Q: What is the target?

A: It is a Uma2 family endonuclease from Eubacteriales. The site is a lysine-rich helical surface with neighbouring loops.

Q: Here is the target sequence: MDKNNLGELLYAPTDVLLTEKDKPQPDIMFISKERLDIITDNYIKGAPDLVIEILSPSTGKWDRVKKSRLYYKHGVKEYWIVDPDYKVIEVFTPGEKNWNLFQSYDAEVILVSPLLSGLEIQLKDIFK

And the starting binder, a nanobody: QVQLQESGGGSVQAGGSLRLSCVASGSISRIEEMDWYRQAPGKQRELVAGIENNGDTDYGDFVKGRFTISRDNAKNTVYLQMDSLKPEDTAVYYCAAWEIPNIFNFETYWGHGTQVTVSS

This is the structural model for those sequences.
């Protein structure tokens, strides 16, 4: 991610302080170089530019809906949902009422981010 | 479908106060949270305050204790009391409501906005 000096990739466990009560830990997040001041030693102060969540069998559907709403509410600019069982990544950008699907990718495809020009990730490298 | 109507905007001198109101109508039984957002010219819309059905509140960092969100459940109305107003608070203020119509999705409804102008 930082190959083109675009910003910083961070991984769980890292708290994102959206409010005093809402402190999610995204699986992966990206923060652009213009906003690196929100990164502190122990937490992220405010919404990352990109949030990536990896589904697990233990993730409840209600928890997923509430988390996605939380990121939408606080102005996350791009949101990825990774389904490791189907080896699919769905990329979302903010819409009027909810997230809008930008594109869905499968394991044989290189990911292209609408936010991060120049980012290319092969899905097979994410899924092992 | 949810309709939201804001009121209470206007012009005020710096240091003054305004109280915004937002009345929700329509199919309101599934609303989980009501929020206030604002948008100044040339800027992105940003969260000012939110209040959940259980009464939990949150506020944007720039509020710094100057604004208070509250709700009258009997009237389906949410208020934003804005004190110690600054010229930087000049914006269109939007009421928003969101609901989870099913376990797979959420939906956000927006009001038309009310102008707040703070003169120095």
């Amino acid at each position: 991610m930082d190959k083109n000096n675009l910003g910083e990739l961070l991984y769980a466990p890292t708290d994102v302080l959206l409010t005093e009560k809402d402190k999610p830990q995204p699986d992966i997040m990206f923060i652009s170089k213009e906003r690196l001041d929100i990164i502190t030693d122990n937490y992220i102060k405010g919404a990352p530019d990109l949030v990536i969540e990896i589904l697990s069998p233990s993730t409840g559907k209600w928890d997923r809906v509430k988390k996605s709403r939380l990121y939408y509410k606080h102005g996350v600019k791009e949101y990825w949902i990774v389904d490791p069982d189907y080896k699919v990544i769905e990329v979302f950008t903010p819409g009027e009422k909810n997230w809008n699907l930008f594109q869905s990718y499968d394991a044989e495809v290189i990911l292209v981010s609408p936010l991060l020009s120049g980012l290319e990730i092969q899905l097979k490298d994410i899924f092992k | 479908q949810v309709q939201l109507q804001e009121s209470g905007g206007g012009s005020v001198q710096a240091g003054g106060s305004l109280r915004l109101s937002c009345v929700a109508s329509g199919s309101i039984s599934r609303i989980e949270e009501m929020d206030w957002y604002r948008q100044a010219p040339g800027k992105q819309r940003e969260l000012v305050a939110g209040i959940e059905n259980n009464g939990d509140t949150d506020y944007g960092d720039f509020v710094k204790g100057r604004f208070t969100i509250s709700r009258d459940n009997a009237k389906n109305t949410v208020y934003l009391q804005m004190d110690s107003l600054k010229p930087e608070d000049t914006a269109v203020y939007y009421c928003a409501a969101w609901e989870i119509p099913n376990i797979f999705n959420f939906e956000t409804y927006w009001g038309h906005g009310t102008q707040v102008t703070v003169s120095s």

How are its edits judged?

A: All structures and effects on binding are computed, not measured. Each variant is compared with the parent sequence, the best design so far. Numbering is sequential along each chain, with no antibody scheme.

Q: What does W98Y+Y109N do in CDR3?

A: Predicted affinity is far lower. In the parent sequence, W98 rests against target R69, while Y109 only grazes target K97. The variant has no reliable modelled placement, so neither edit can be singled out.

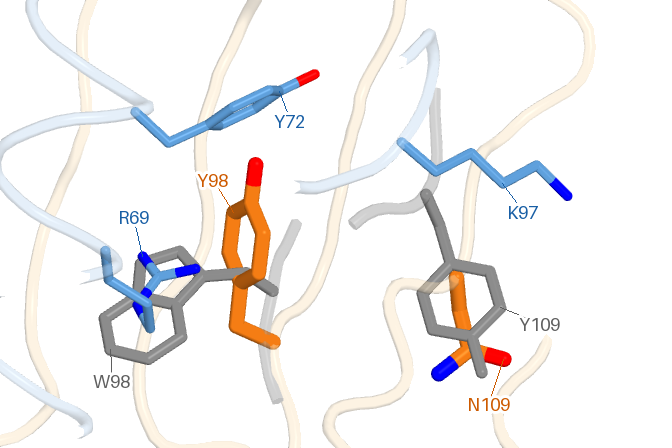
W98Y+Y109N near target R69, Y72 and K97, with old side chains gray, new ones orange and target residues blue. Only one of the repeated predictions is pictured each time, with dashes for its possible hydrogen bonds; some don't hold up in repeat predictions, and the text doesn't count them.

Q: And D58N+I103F, in CDR2 and CDR3?

A: The pair is predicted to destabilize the complex severely, leaving its geometry uncertain. Neutralizing D58 removes the charge behind its salt bridge to target K73, and phenylalanine may fit poorly where I103 meets target K61 and W62.

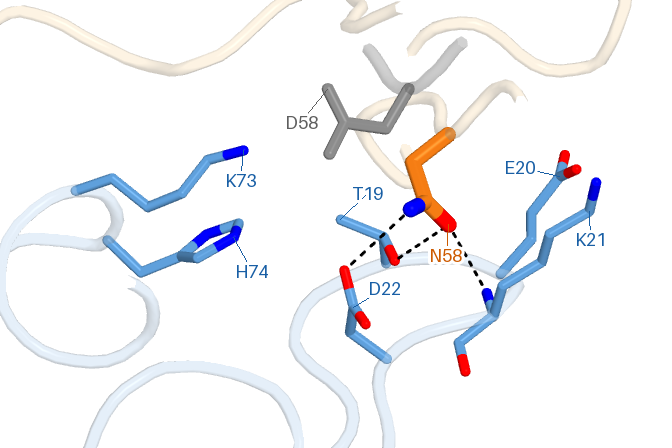
D58N beside target T19, D22 and K73.

Q: What about D35S+F104Y, in CDR1 and CDR3?

A: Predicted affinity is higher, and both edits carry forward. Y104 keeps phenylalanine's packing against target K61 and adds a hydrogen bond to it. D35 hardly reaches target K73 and S35 makes no lasting contact, so shedding a poorly paired charge may also help.

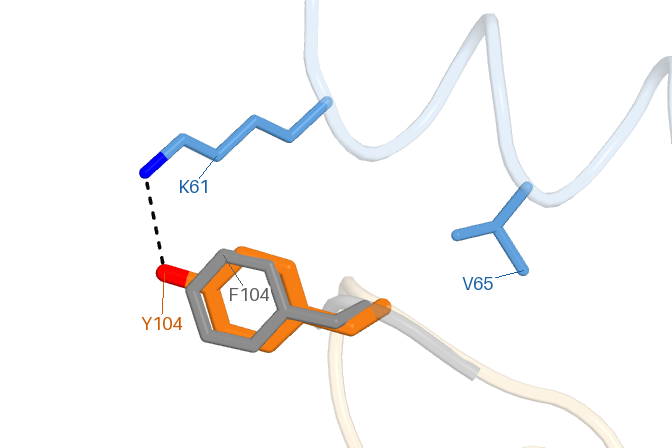
F104Y beside target K61 and V65.

Q: How does E52Q+I103P fare?

A: It is expected to enhance affinity and becomes the parent sequence. In CDR2, Q52 gives up a salt bridge to target K21, while P103 retains isoleucine's contacts with target K61 and W62. The contacts do not explain the gain, though proline may stiffen CDR3 usefully.

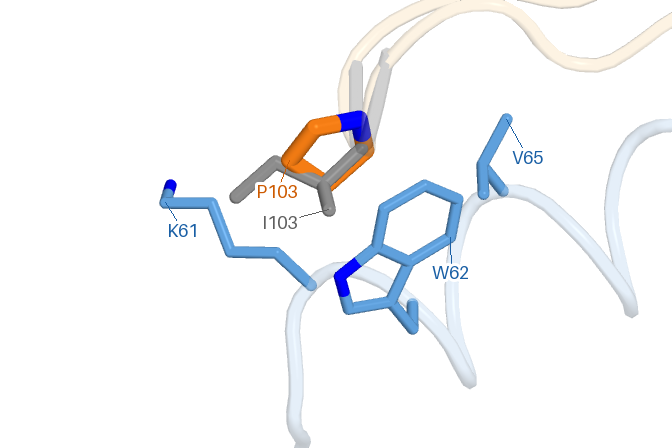
I103P beside target K61, W62 and V65.

Q: What follows from E33D+N54D+W98F, one edit in each CDR?

A: The combination is predicted to stabilize the complex, and all three are kept. The shorter D33 still bridges to target R69 and K73, and the smaller F98 still lies against target R69, Y72 and K73. Where N54 has no regular partner, D54 takes over the salt bridge to target K21 from binder D56.

Binder Q52 and D56 gain hydrogen bonds to target D22 and T19 respectively, and framework L47 reaches target H74. Smaller side chains may let the surfaces settle together better.

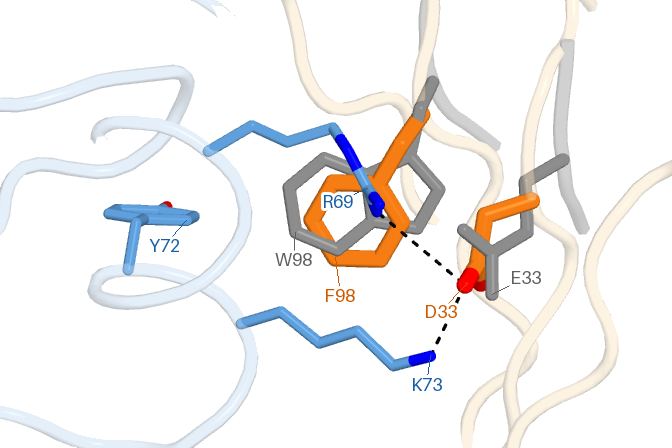
E33D+W98F beside target R69, Y72 and K73.

Q: And P103I+N105L, in CDR3?

A: Predicted affinity is much lower, with no dependable binding arrangement. Leucine cannot make the side-chain hydrogen bond that N105 offers target N98. Isoleucine at 103 contacts target K61 and W62 in earlier designs, which casts suspicion on N105L, but losing proline may matter too.

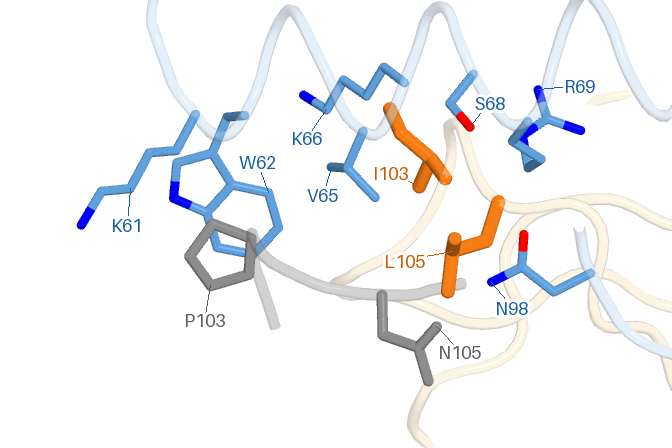
P103I+N105L, overlaid on the parent pose, near target K61, W62 and N98.

Q: What does D54Q+F106Q do?

A: It is expected to reduce affinity sharply, and no clear pose emerges. In CDR3, F106 nestles among target V65, S68, R69, Y72, N98 and W99. Polar glutamine probably replaces that ring poorly, while D54Q removes the charge facing target K21.

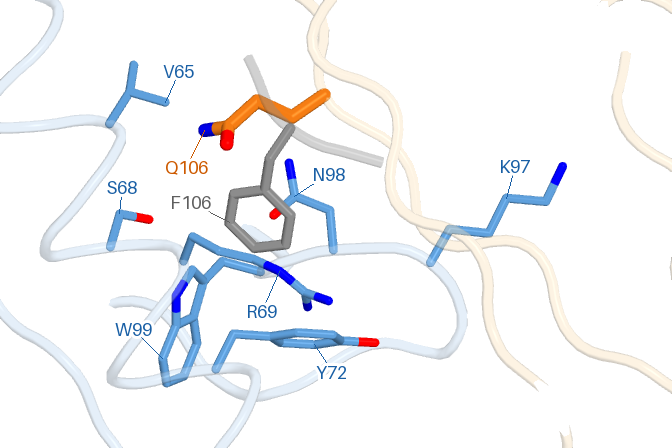
F106Q among target V65, R69, Y72 and W99.

Q: How about D54Y+N105R+F106Y?

A: Predicted affinity is far lower, and the new contacts cannot be assigned. The added hydroxyl at 106 may crowd its pocket, but the variant also loses the acid facing target K21 and puts arginine in place of target N98's hydrogen-bond partner.

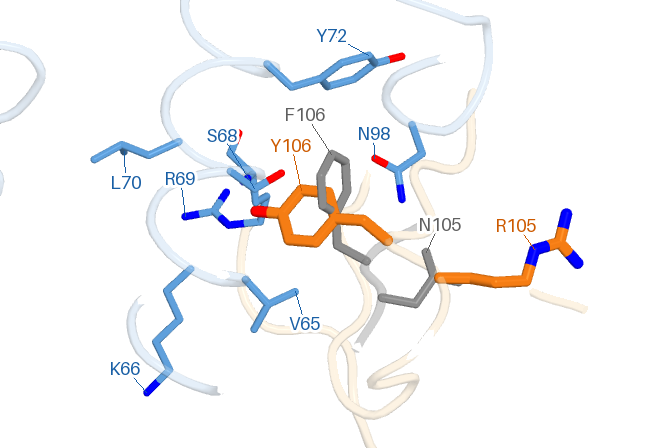
N105R+F106Y, overlaid on the parent pose, near target R69, Y72 and N98.

Q: What happens with I100D+N102Y, in CDR3?

A: It is predicted to destabilize the complex. D100 trades isoleucine's packing against target W62, V65, K66 and R69 for a salt bridge to R69. Y102 leans on target W62, which N102 only brushes. Meanwhile, binder D33 and D54 lose their bridges to target R69 and K21 respectively. The new contacts apparently do not repay these losses.

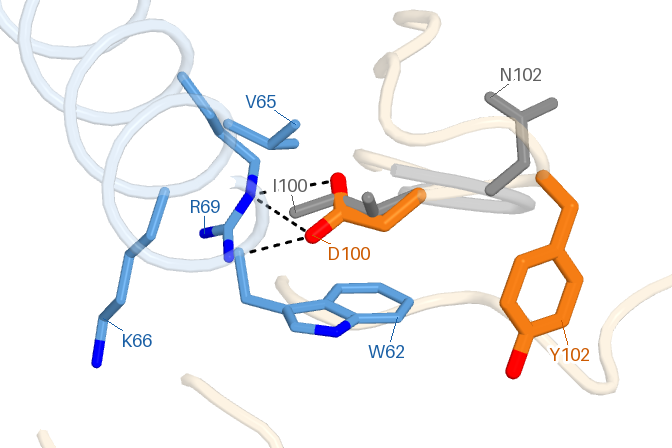
I100D+N102Y beside target W62, V65, K66 and R69.

Q: And D33E+S35D+F98W, restoring three starting residues?

A: Predicted affinity is lower. These positions keep their contacts, but three others disappear: binder L47 with target H74, binder Q52 with target D22, and binder D54 with target K21, which pairs with binder D56 again. The bulkier residues may shift how the nanobody sits.

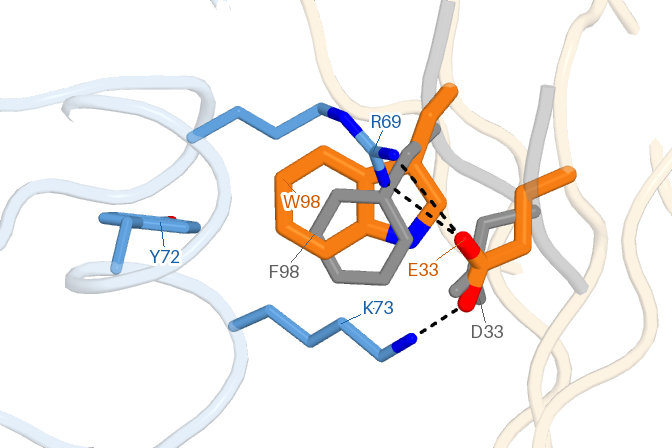
D33E+F98W beside target R69, Y72 and K73.

Q: What of F106T+E107Y+T108Y, along CDR3?

A: This is expected to reduce affinity greatly, with no trustworthy pose. It removes the F106 ring and the E107 charge that pairs with target K97. It also puts a bulky ring where T108 hydrogen-bonds to that lysine's backbone. Any of these could be responsible.

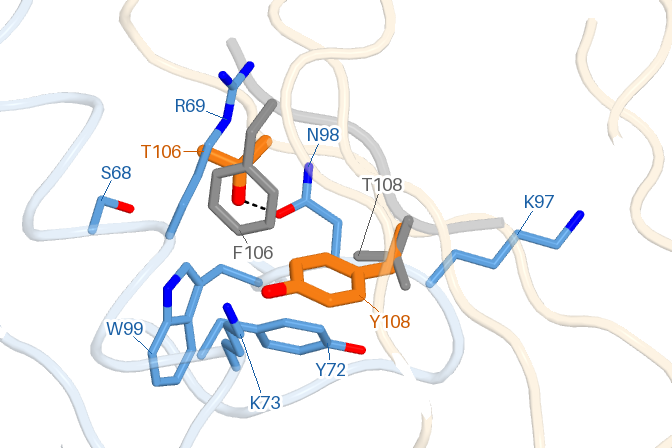
F106T+T108Y near target Y72, K97 and W99.

Q: How does F98P+N102Y do?

A: Predicted affinity is much lower, and the binder's placement is unresolved. Proline removes the aromatic surface facing target R69, Y72 and K73 and may distort the start of CDR3. N102Y alters a marginal contact, but is never tested alone.

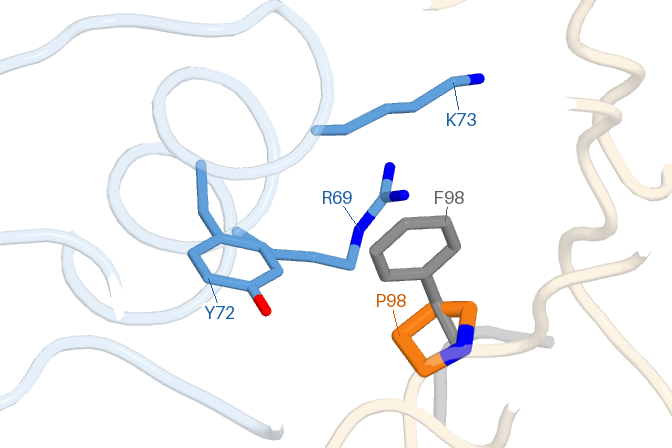
F98P, overlaid on the parent pose, beside target R69, Y72 and K73.

Q: And G50N+D56N+T57L, all in CDR2?

A: They are expected to reduce affinity. N56 still touches target K21 but lacks aspartate's hydrogen bonds to target T19 and the E20 and K21 backbone. L57 loses threonine's faint contacts. N50 presses on target K73, which glycine scarcely reaches, and binder D58 loses its bridge to that lysine, perhaps through crowding.

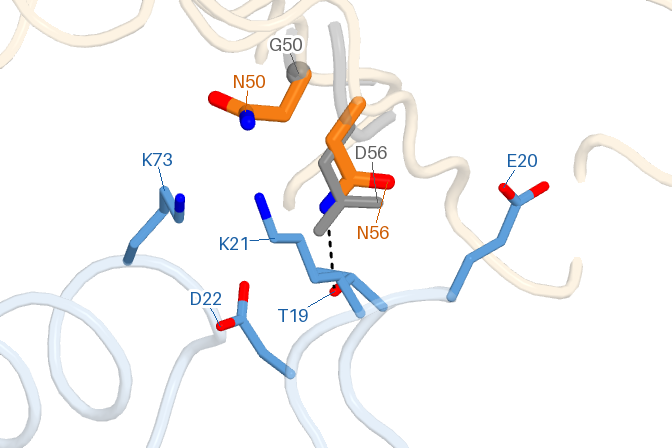
G50N+D56N near target T19, E20, K21 and K73.

Q: What does G50K+Y104L+T108D give?

A: It is predicted to destabilize the complex strongly, leaving no credible pose. K50 would bring positive charge near target K73, L104 removes the ring lying on target K61, and D108 puts a charge where threonine fits against target Y72 and K97. Their effects cannot be separated.

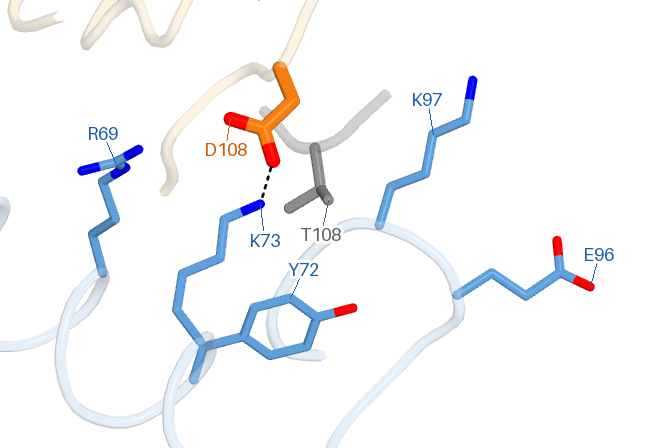
T108D near target Y72, E96 and K97.

Q: What about D33P+G50S+Q52L?

A: Predicted affinity is far lower, without a settled arrangement to inspect. Proline cannot reproduce D33's salt bridges to target R69 and K73, nor can leucine replace Q52's hydrogen bond to target D22. Serine also adds a little bulk near target K73.

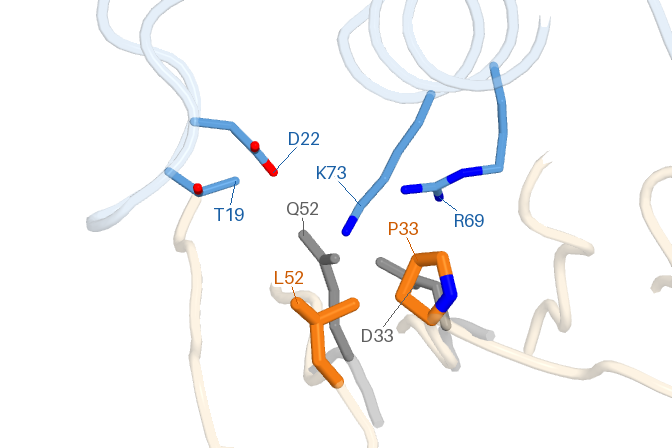
D33P+Q52L, overlaid on the parent pose, near target D22, R69 and K73.

Q: And D33E+Y104F?

A: The pair is expected to reduce affinity. E33 keeps both salt bridges and F104 still rests on target K61, yet binder L47, Q52 and D54 lose the same contacts as in D33E+S35D+F98W. The shared D33E suggests that the acid's length matters, although no variant isolates it.

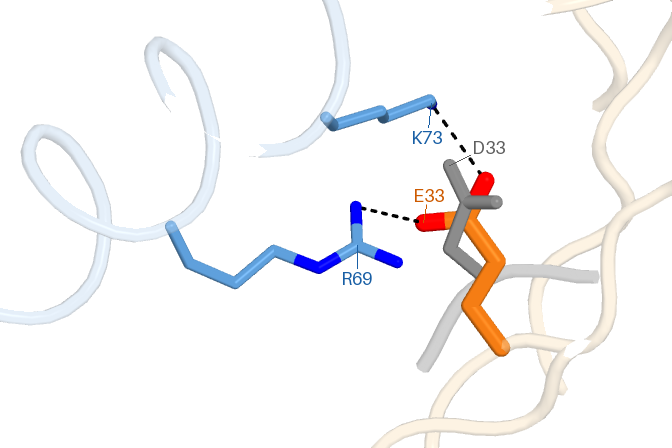
D33E beside target R69 and K73.

Q: Which design is best overall?

A: The one carrying E33D+D35S+E52Q+N54D+W98F+I103P+F104Y. Its predicted affinity is far higher than the starting design's, and its interface is modelled with confidence.

Its sequence is: QVQLQESGGGSVQAGGSLRLSCVASGSISRIEDMSWYRQAPGKQRELVAGIQNDGDTDYGDFVKGRFTISRDNAKNTVYLQMDSLKPEDTAVYYCAAFEIPNPYNFETYWGHGTQVTVSS

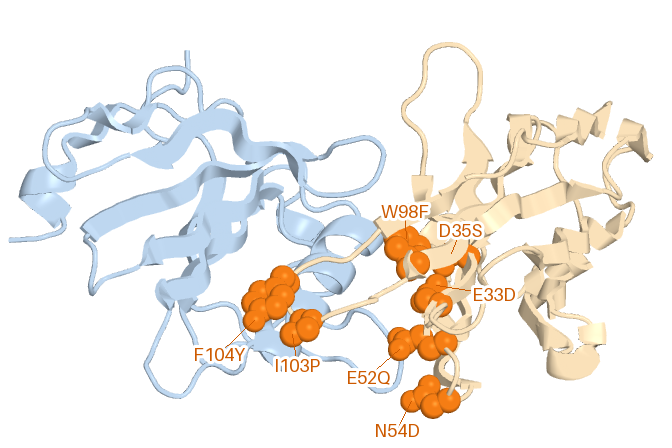
The final complex, with the target pale blue, the binder pale orange and side chains that differ from the start as orange spheres.

Q: What does this target want from a binder?

A: The predictions favor well-placed acids facing its basic residues: D33 for target R69 and K73, D54 for target K21, D58 for target K73, and E107 for target K97. They also favor hydrogen bonds from Q52 and D56 to the target's T19 to D22 loop, from N105 to target N98, and from T108 to the backbone of target K97. Framework Y37 and W110 add hydrogen bonds to the target backbone.

For packing along the helical surface, they favor phenylalanines at binder positions 98 and 106, hydrophobic I100, compact P103 and aromatic Y104.

They disfavor removing those acids or rings, lengthening D33, adding bulk at G50, charging I100, and placing proline at 33 or 98. Because every variant combines edits, each preference at a single position remains an inference.